Biochemist: The target is a DUF427 domain-containing protein.

Target sequence: MQSPQPIPPKPGQESVWDYPRPPRLEPTQKHIQVICNGVTVADTHRAYRVLETSHPPVYYIPLEDINQTYLLPSPRTTFCEWKGQGRYYTLAIGNVQLPNVAWYYSDPTPAFAAIKNYVAFYAAPMEGCYVDGEKVTPQPGSFYGGWITQDIVGPFKGEPGSWGW

Starting minibinder: QTAVEELAEYVGKLAEEFKKKGEKAMKKEAKKLKKELYEFFKNNSIKEIIKFQRAFRDILRKNGKPFTEFLEKYVFDEELIAELFDK

A model of the two together, with the target as the first chain:
Amino acid sequence: MQSPQPIPPKPGQESVWDYPRPPRLEPTQKHIQVICNGVTVADTHRAYRVLETSHPPVYYIPLEDINQTYLLPSPRTTFCEWKGQGRYYTLAIGNVQLPNVAWYYSDPTPAFAAIKNYVAFYAAPMEGCYVDGEKVTPQPGSFYGGWITQDIVGPFKGEPGSWGW
Amino acid sequence: QTAVEELAEYVGKLAEEFKKKGEKAMKKEAKKLKKELYEFFKNNSIKEIIKFQRAFRDILRKNGKPFTEFLEKYVFDEELIAELFDK
């Protein structure tokens, strides 16, 4: 059986292999920032984070803490069996357009109702994404958008050959 | 037998053939699987798609990285990944 070997967490760390499936939704007071093309796109202390086995946390930011003039609707959709149909934004700031770099759930399942229309961002295309001032490392691969900080240990789904995790 | 069960059984058989024949000998089967996956997602409900996603993940887990990497190389594209895997 090809189970990954979880990295044992040190004090103050979380292992993504201790996260549940189905995923857990929890609020956070951590300072979440998204910076792109020299401007602050999002800045909040009122995010939620979603914790799921093998995934670094995904932070969902309330729309009121995002500069919505930068968000363009996109026709792309994806599906989460736990949260529902995911919808996407293109980020447009001046001459820079980044397609499909943020997503949200307009009609989430009851368990995820608290994050209705909250927005999550892929970190890789951004100038920087930050959790309590720490610059995030993007989850490996291009499909999942979890945010890795020093207090989160893997291995993380998204590396080659990990689709069955 | 449901469409979910039929497709999952087919993928399982391909995993077994992959172990015996290897990557090079399985390229035609990969192209066929890609077509079958598109047809399945076009013709089946979200509820059925979720059931298949779970079965498919279990097949990948049981058959390890080499088969998963083979599918990544010859079958998966961006559109299929969005259908095959829970976001």

All structures and effects here are computed by comparing predicted interfaces, not measured.

What do the binder replacements I50K, T68F and F85I do?

Structural biologist: They are predicted to destabilize the complex greatly, leaving no reliable binding mode. Originally, I50 rests on target F79, T68 on target G161 and W163, and F85 on W163 too. Adding charge and reshaping these contacts may spoil the fit, but no single replacement can be blamed. The start remains the working design.

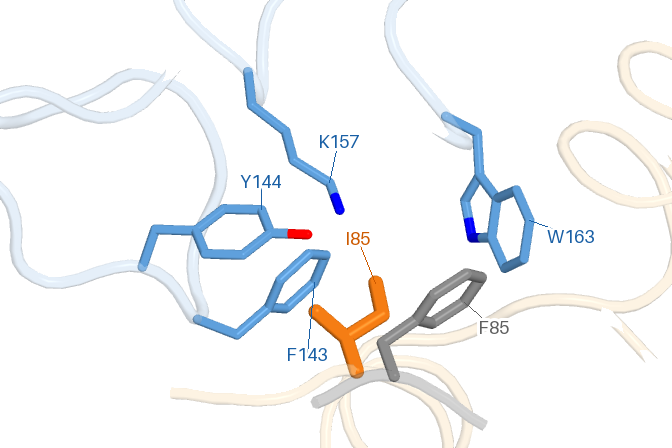
F85I is shown with target F143, Y144, K157 and W163, with the old side chain gray, the new one orange and target residues blue. Only one of the repeated predictions is pictured each time, with dashes for its possible hydrogen bonds; the discussion ignores those that don't recur across predictions.

Biochemist: What about R61N with I81V?

Structural biologist: Predicted binding is essentially unchanged, so neither is kept. In helix 3, N61 preserves arginine's hydrogen bond to the target's G164 backbone and adds one to its Q2 backbone. In helix 5, the smaller valine still reaches target F143 and W163.

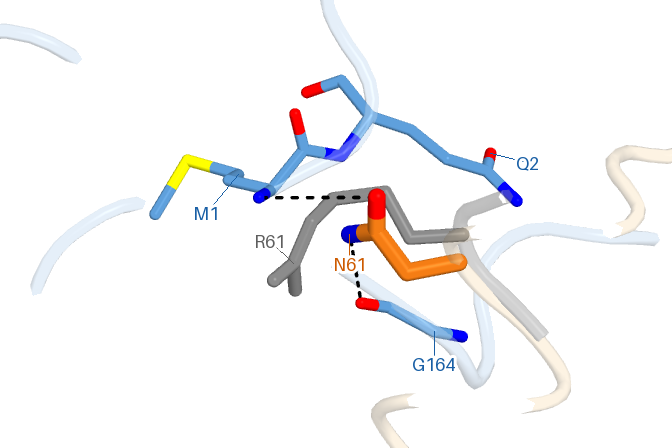
R61N is shown with target M1, Q2 and G164.

Biochemist: And Q53R with R57F, both in helix 3?

Structural biologist: This mutant is predicted to bind much more tightly and becomes the working design. Q53 has no lasting partner, whereas R53 hydrogen-bonds to the backbone of target F79. R57 lies against target G164, near the positive R21; F57 removes that likely repulsion and meets target W163. Binder F56 and L84 also reach W163. Either replacement, or both, could supply the gain.

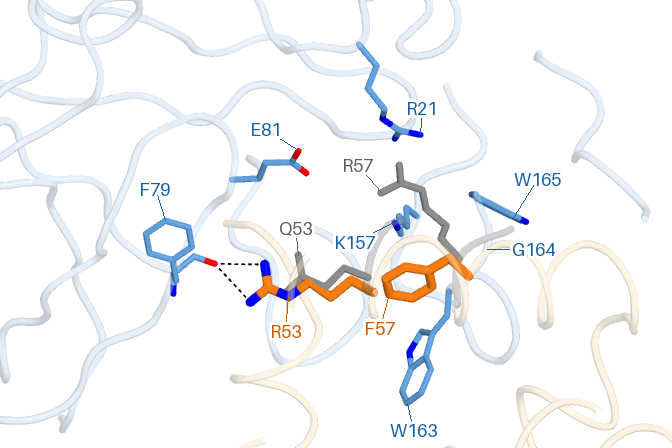
R57F and Q53R appear with target residues including R21, F79 and W163.

Biochemist: How do F85Y and D86H fare in the binder's tail?

Structural biologist: They are expected to hurt badly and are dropped, as the binder cannot be placed with confidence. F85 sits among target F143, Y144 and W163, where an added hydroxyl may be hard to bury. D86 touches target C80 and hydrogen-bonds to the E81 backbone, an arrangement histidine might disrupt even while relieving charge repulsion.

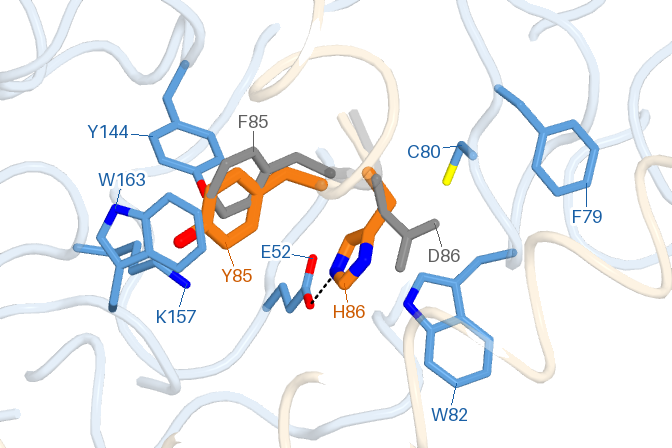
D86H and F85Y appear with target residues including C80, Y144 and W163.

Biochemist: What happens with I46V and F76I?

Structural biologist: The mutant is inferior by the score and is set aside. V46 still touches target F79, and I76 still touches target W163, but binder F56 and L84 lose contact with that tryptophan. Smaller side chains may loosen the surrounding packing.

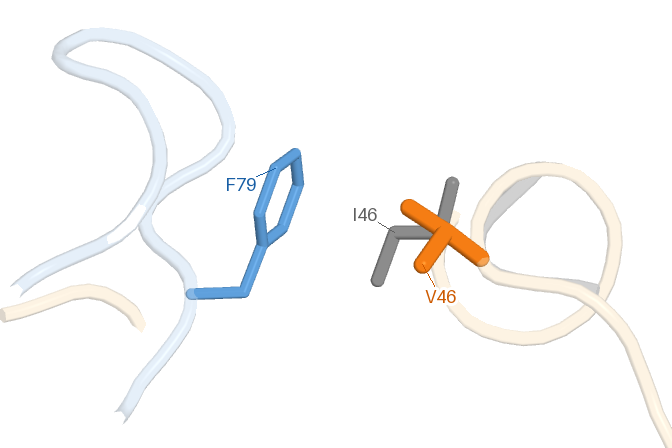
I46V is shown with target F79.

Biochemist: And R61L with F85M?

Structural biologist: This pair is predicted to bind more weakly, so the working design stands. Leucine keeps contact with target M1 and G164, but its side chain cannot make arginine's hydrogen bond. Methionine meets the same target aromatics as F85, namely F143, Y144 and W163, though perhaps less snugly than a flat ring.

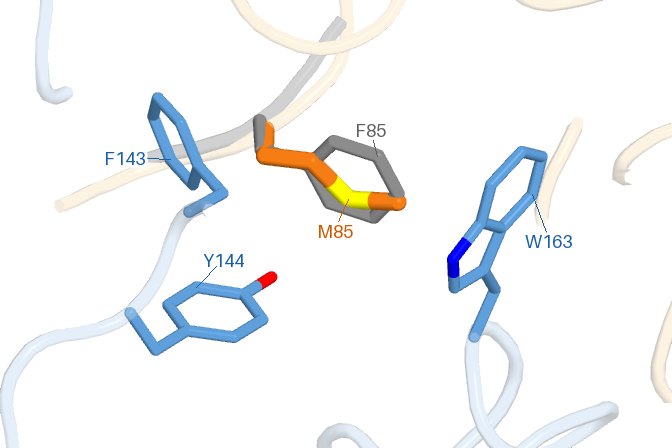
F85M is shown with target F143, Y144 and W163.

Biochemist: What comes of E69W with D86L?

Structural biologist: They are predicted to destabilize the complex severely and are discarded. With no dependable pose, I can only reason from the old contacts. E69 in helix 4 lies against target P160, where tryptophan may be too bulky. Leucine at 86 lacks the polar side chain that probably holds the target's E81 backbone.

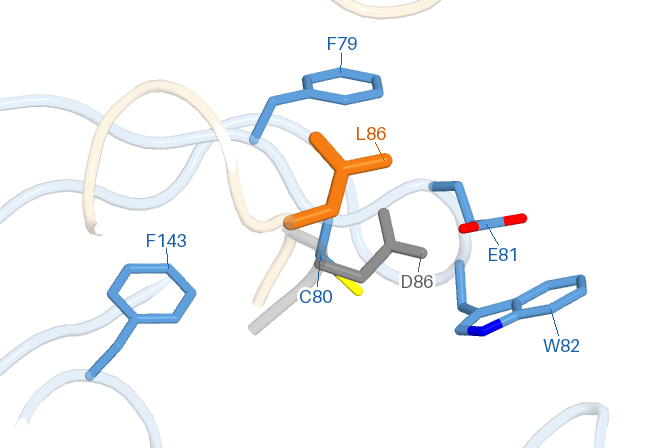
D86L appears with target residues including C80, E81 and W82.

Biochemist: How about I50N and K87V?

Structural biologist: That mutant is far inferior by the score, with no trustworthy placement, and is not kept. I50 covers target F79 and E81, and asparagine is probably a poor partner for the ring. The terminal K87 lies along target W103 and F143 and hydrogen-bonds to target Y88 and Y122. Valine has neither lysine's reach nor its amino group.

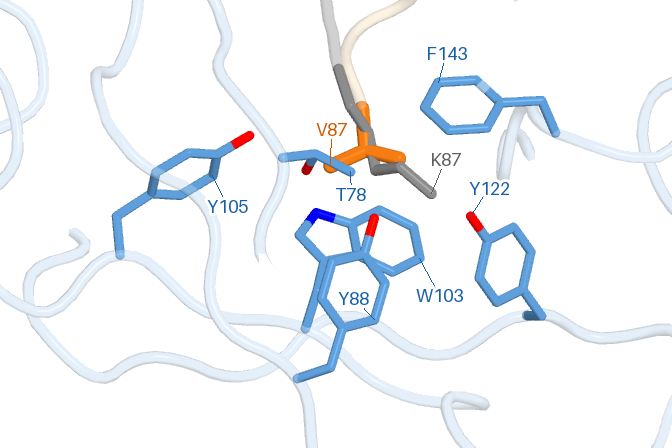
K87V appears with target residues including Y88, W103, Y122 and F143.

Biochemist: What do R61Q and E69D do?

Structural biologist: They are expected to hurt greatly, and both are left behind. Q61 loses the hydrogen bond to target G164 and only grazes M1, while D69 leaves target P160 and just brushes G161. Binder F57 and L84 also separate from target W163, and binder T68 from target G161. Shortening both side chains seems to loosen this whole region.

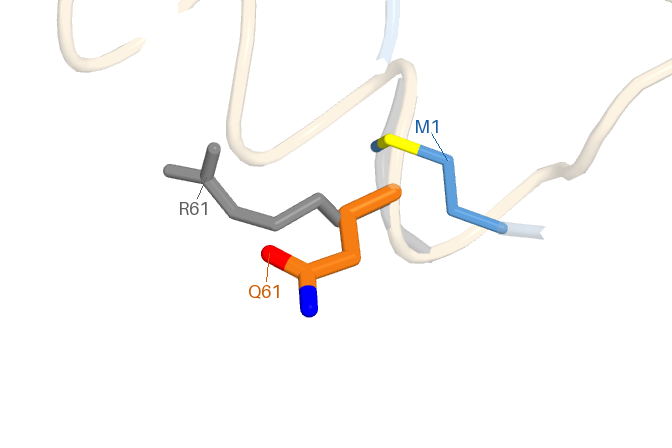
R61Q is shown with target M1, with the old binder superimposed on the new pose.

Biochemist: And R54D with K65I?

Structural biologist: Much weaker binding is predicted, without a credible pose, so neither stays. R54 forms a salt bridge with target E81, and aspartate would set two negative charges together. K65 lies against target G161, where a branched isoleucine may fit poorly. The charge reversal is a plausible cause, but it is not tested alone.

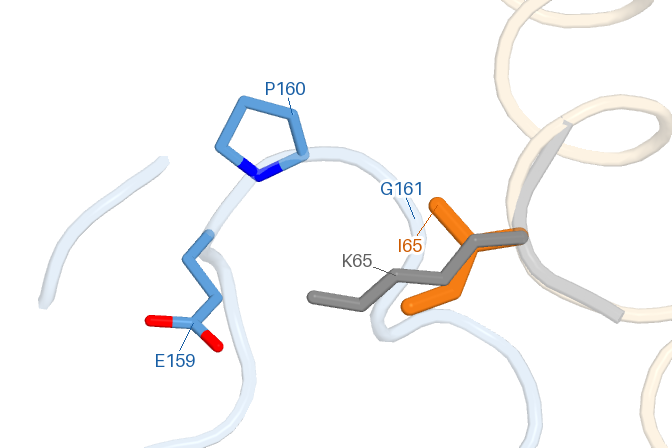
K65I is overlaid on the earlier design's pose, with target E159, P160 and G161.

Biochemist: What about R53P, K65G and E79K together?

Structural biologist: They are predicted to destabilize the complex heavily and are rejected; the new contacts are uncertain. Proline would remove R53's hydrogen bond to target F79 and may kink helix 3. Glycine removes the side chain resting on target G161 and may weaken helix 4. Binder E79 only skims target R76, but lysine would bring a like charge near it.

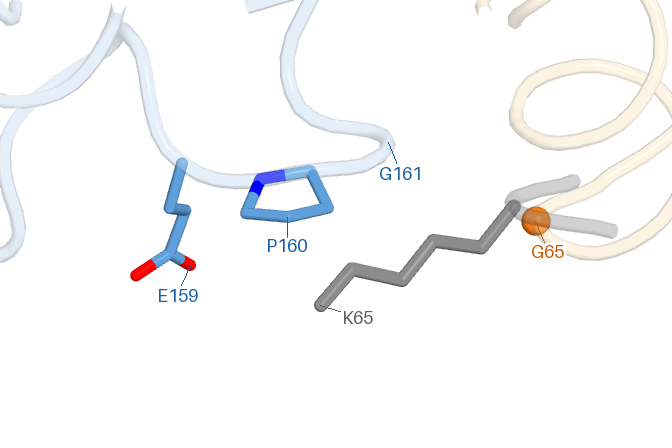
K65G is overlaid on the earlier design's pose, beside target E159, P160 and G161.

Biochemist: How do F57L and E69L fare?

Structural biologist: The mutant is superior by the score and becomes the working design. L69 contacts target G161 as well as P160, suggesting that this loop suits a medium-sized nonpolar partner. L57 has only a faint hold on target W163 compared with F57, and binder F56 and L84 lose that contact. Position 69 looks the likelier contributor, though the pair doesn't prove it.

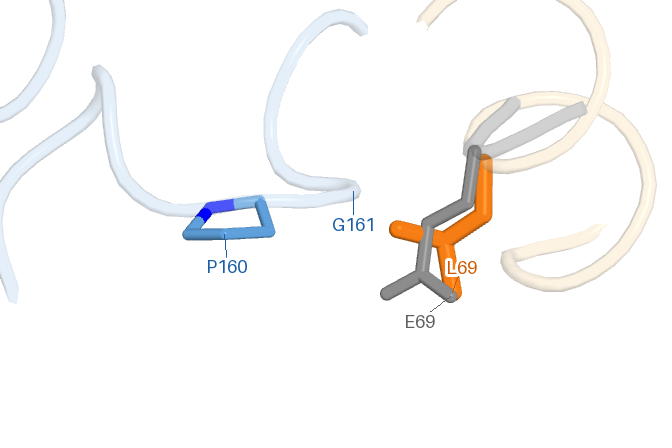
E69L is shown with target P160 and G161.

Biochemist: And E16K with K21Y, in the binder's helix 1?

Structural biologist: They are expected to make little difference and are not adopted. Neither position has a persistent target contact before or after, which probably explains the tolerance.

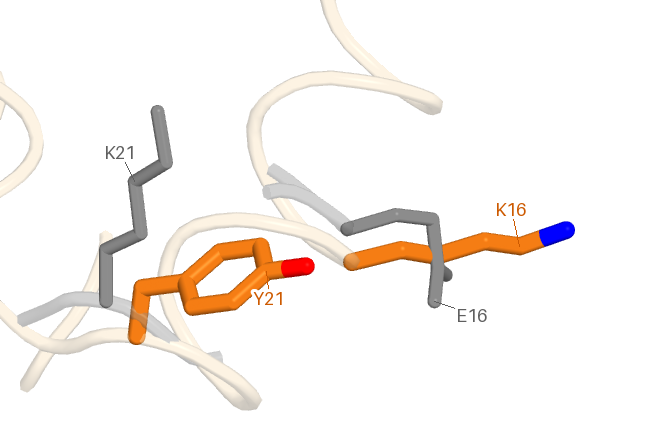
E16K and K21Y are shown, with no target residue near enough to draw.

Biochemist: What happens with K19E, L57F and T68V?

Structural biologist: Tighter binding is predicted, and all three enter the working design. The restored F57 now lies against target G164 and W165. V68 keeps threonine's contacts with target G161 and W163, swapping a hydroxyl for a methyl that may suit the ring better. Binder E72 regains a hydrogen bond to W163, although R61 loses its bond to target G164. Position 19 stays off the interface. The individual contributions cannot be separated.

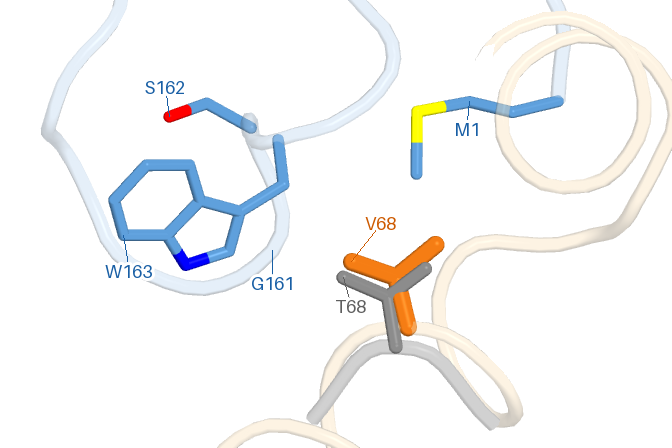
T68V is shown with target M1, G161, S162 and W163.

Biochemist: What about I50A and E72P?

Structural biologist: They are expected to hurt severely, give no convincing pose, and are dropped. Alanine would remove most of I50's cover over target F79. E72 hydrogen-bonds to both target W163 and the G161 backbone; proline cannot replace those bonds and may distort helix 4.

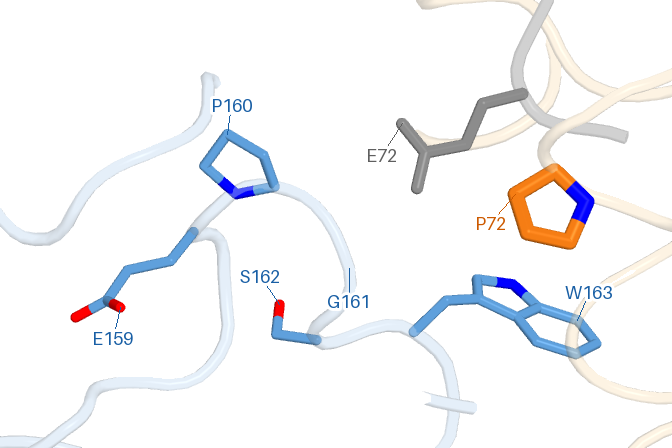
E72P appears with target residues including P160, G161 and W163.

Biochemist: Which design comes out best overall?

Structural biologist: The one carrying K19E, Q53R, R57F, T68V and E69L. It has a confidently modelled interface and is predicted to bind much more tightly than the start.

Final sequence: QTAVEELAEYVGKLAEEFEKKGEKAMKKEAKKLKKELYEFFKNNSIKEIIKFRRAFFDILRKNGKPFVLFLEKYVFDEELIAELFDK

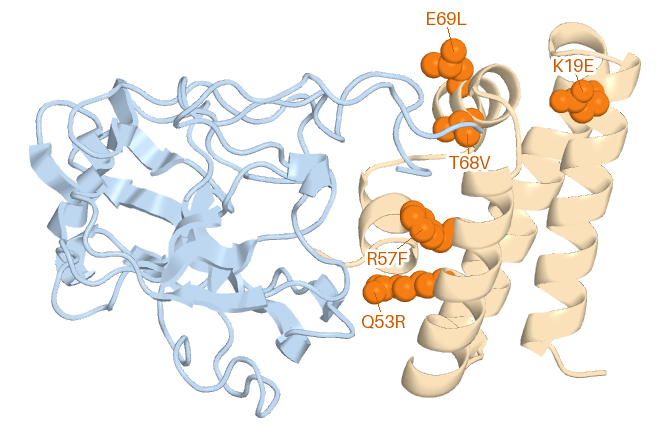
The final complex shows the target in pale blue and the binder in pale orange, with side chains changed from the start as orange spheres.

Biochemist: So what does this target want from a binder?

Structural biologist: The predictions favor nonpolar cover over two aromatic sites: binder I46 and I50 on target F79, and binder L60, V68, F76, I81 and F85 around target W163. Nearby, they favor a hydrophobic residue over arginine at binder position 57, and leucine at 69 against target P160 and G161.

Polar contacts frame that packing. Binder R53 reaches the target's F79 backbone, R54 its E81 side chain, E72 its G161 and W163, D86 its E81 backbone, and K87 its Y88 and Y122.

Because the replacements come in groups, the warnings are inferences. The predictions disfavor polar or tiny residues at binder position 50, an acid at 54, proline in the contacting helices, trimming 46 and 76 together, and giving up K65 or the tail's F85, D86 and K87.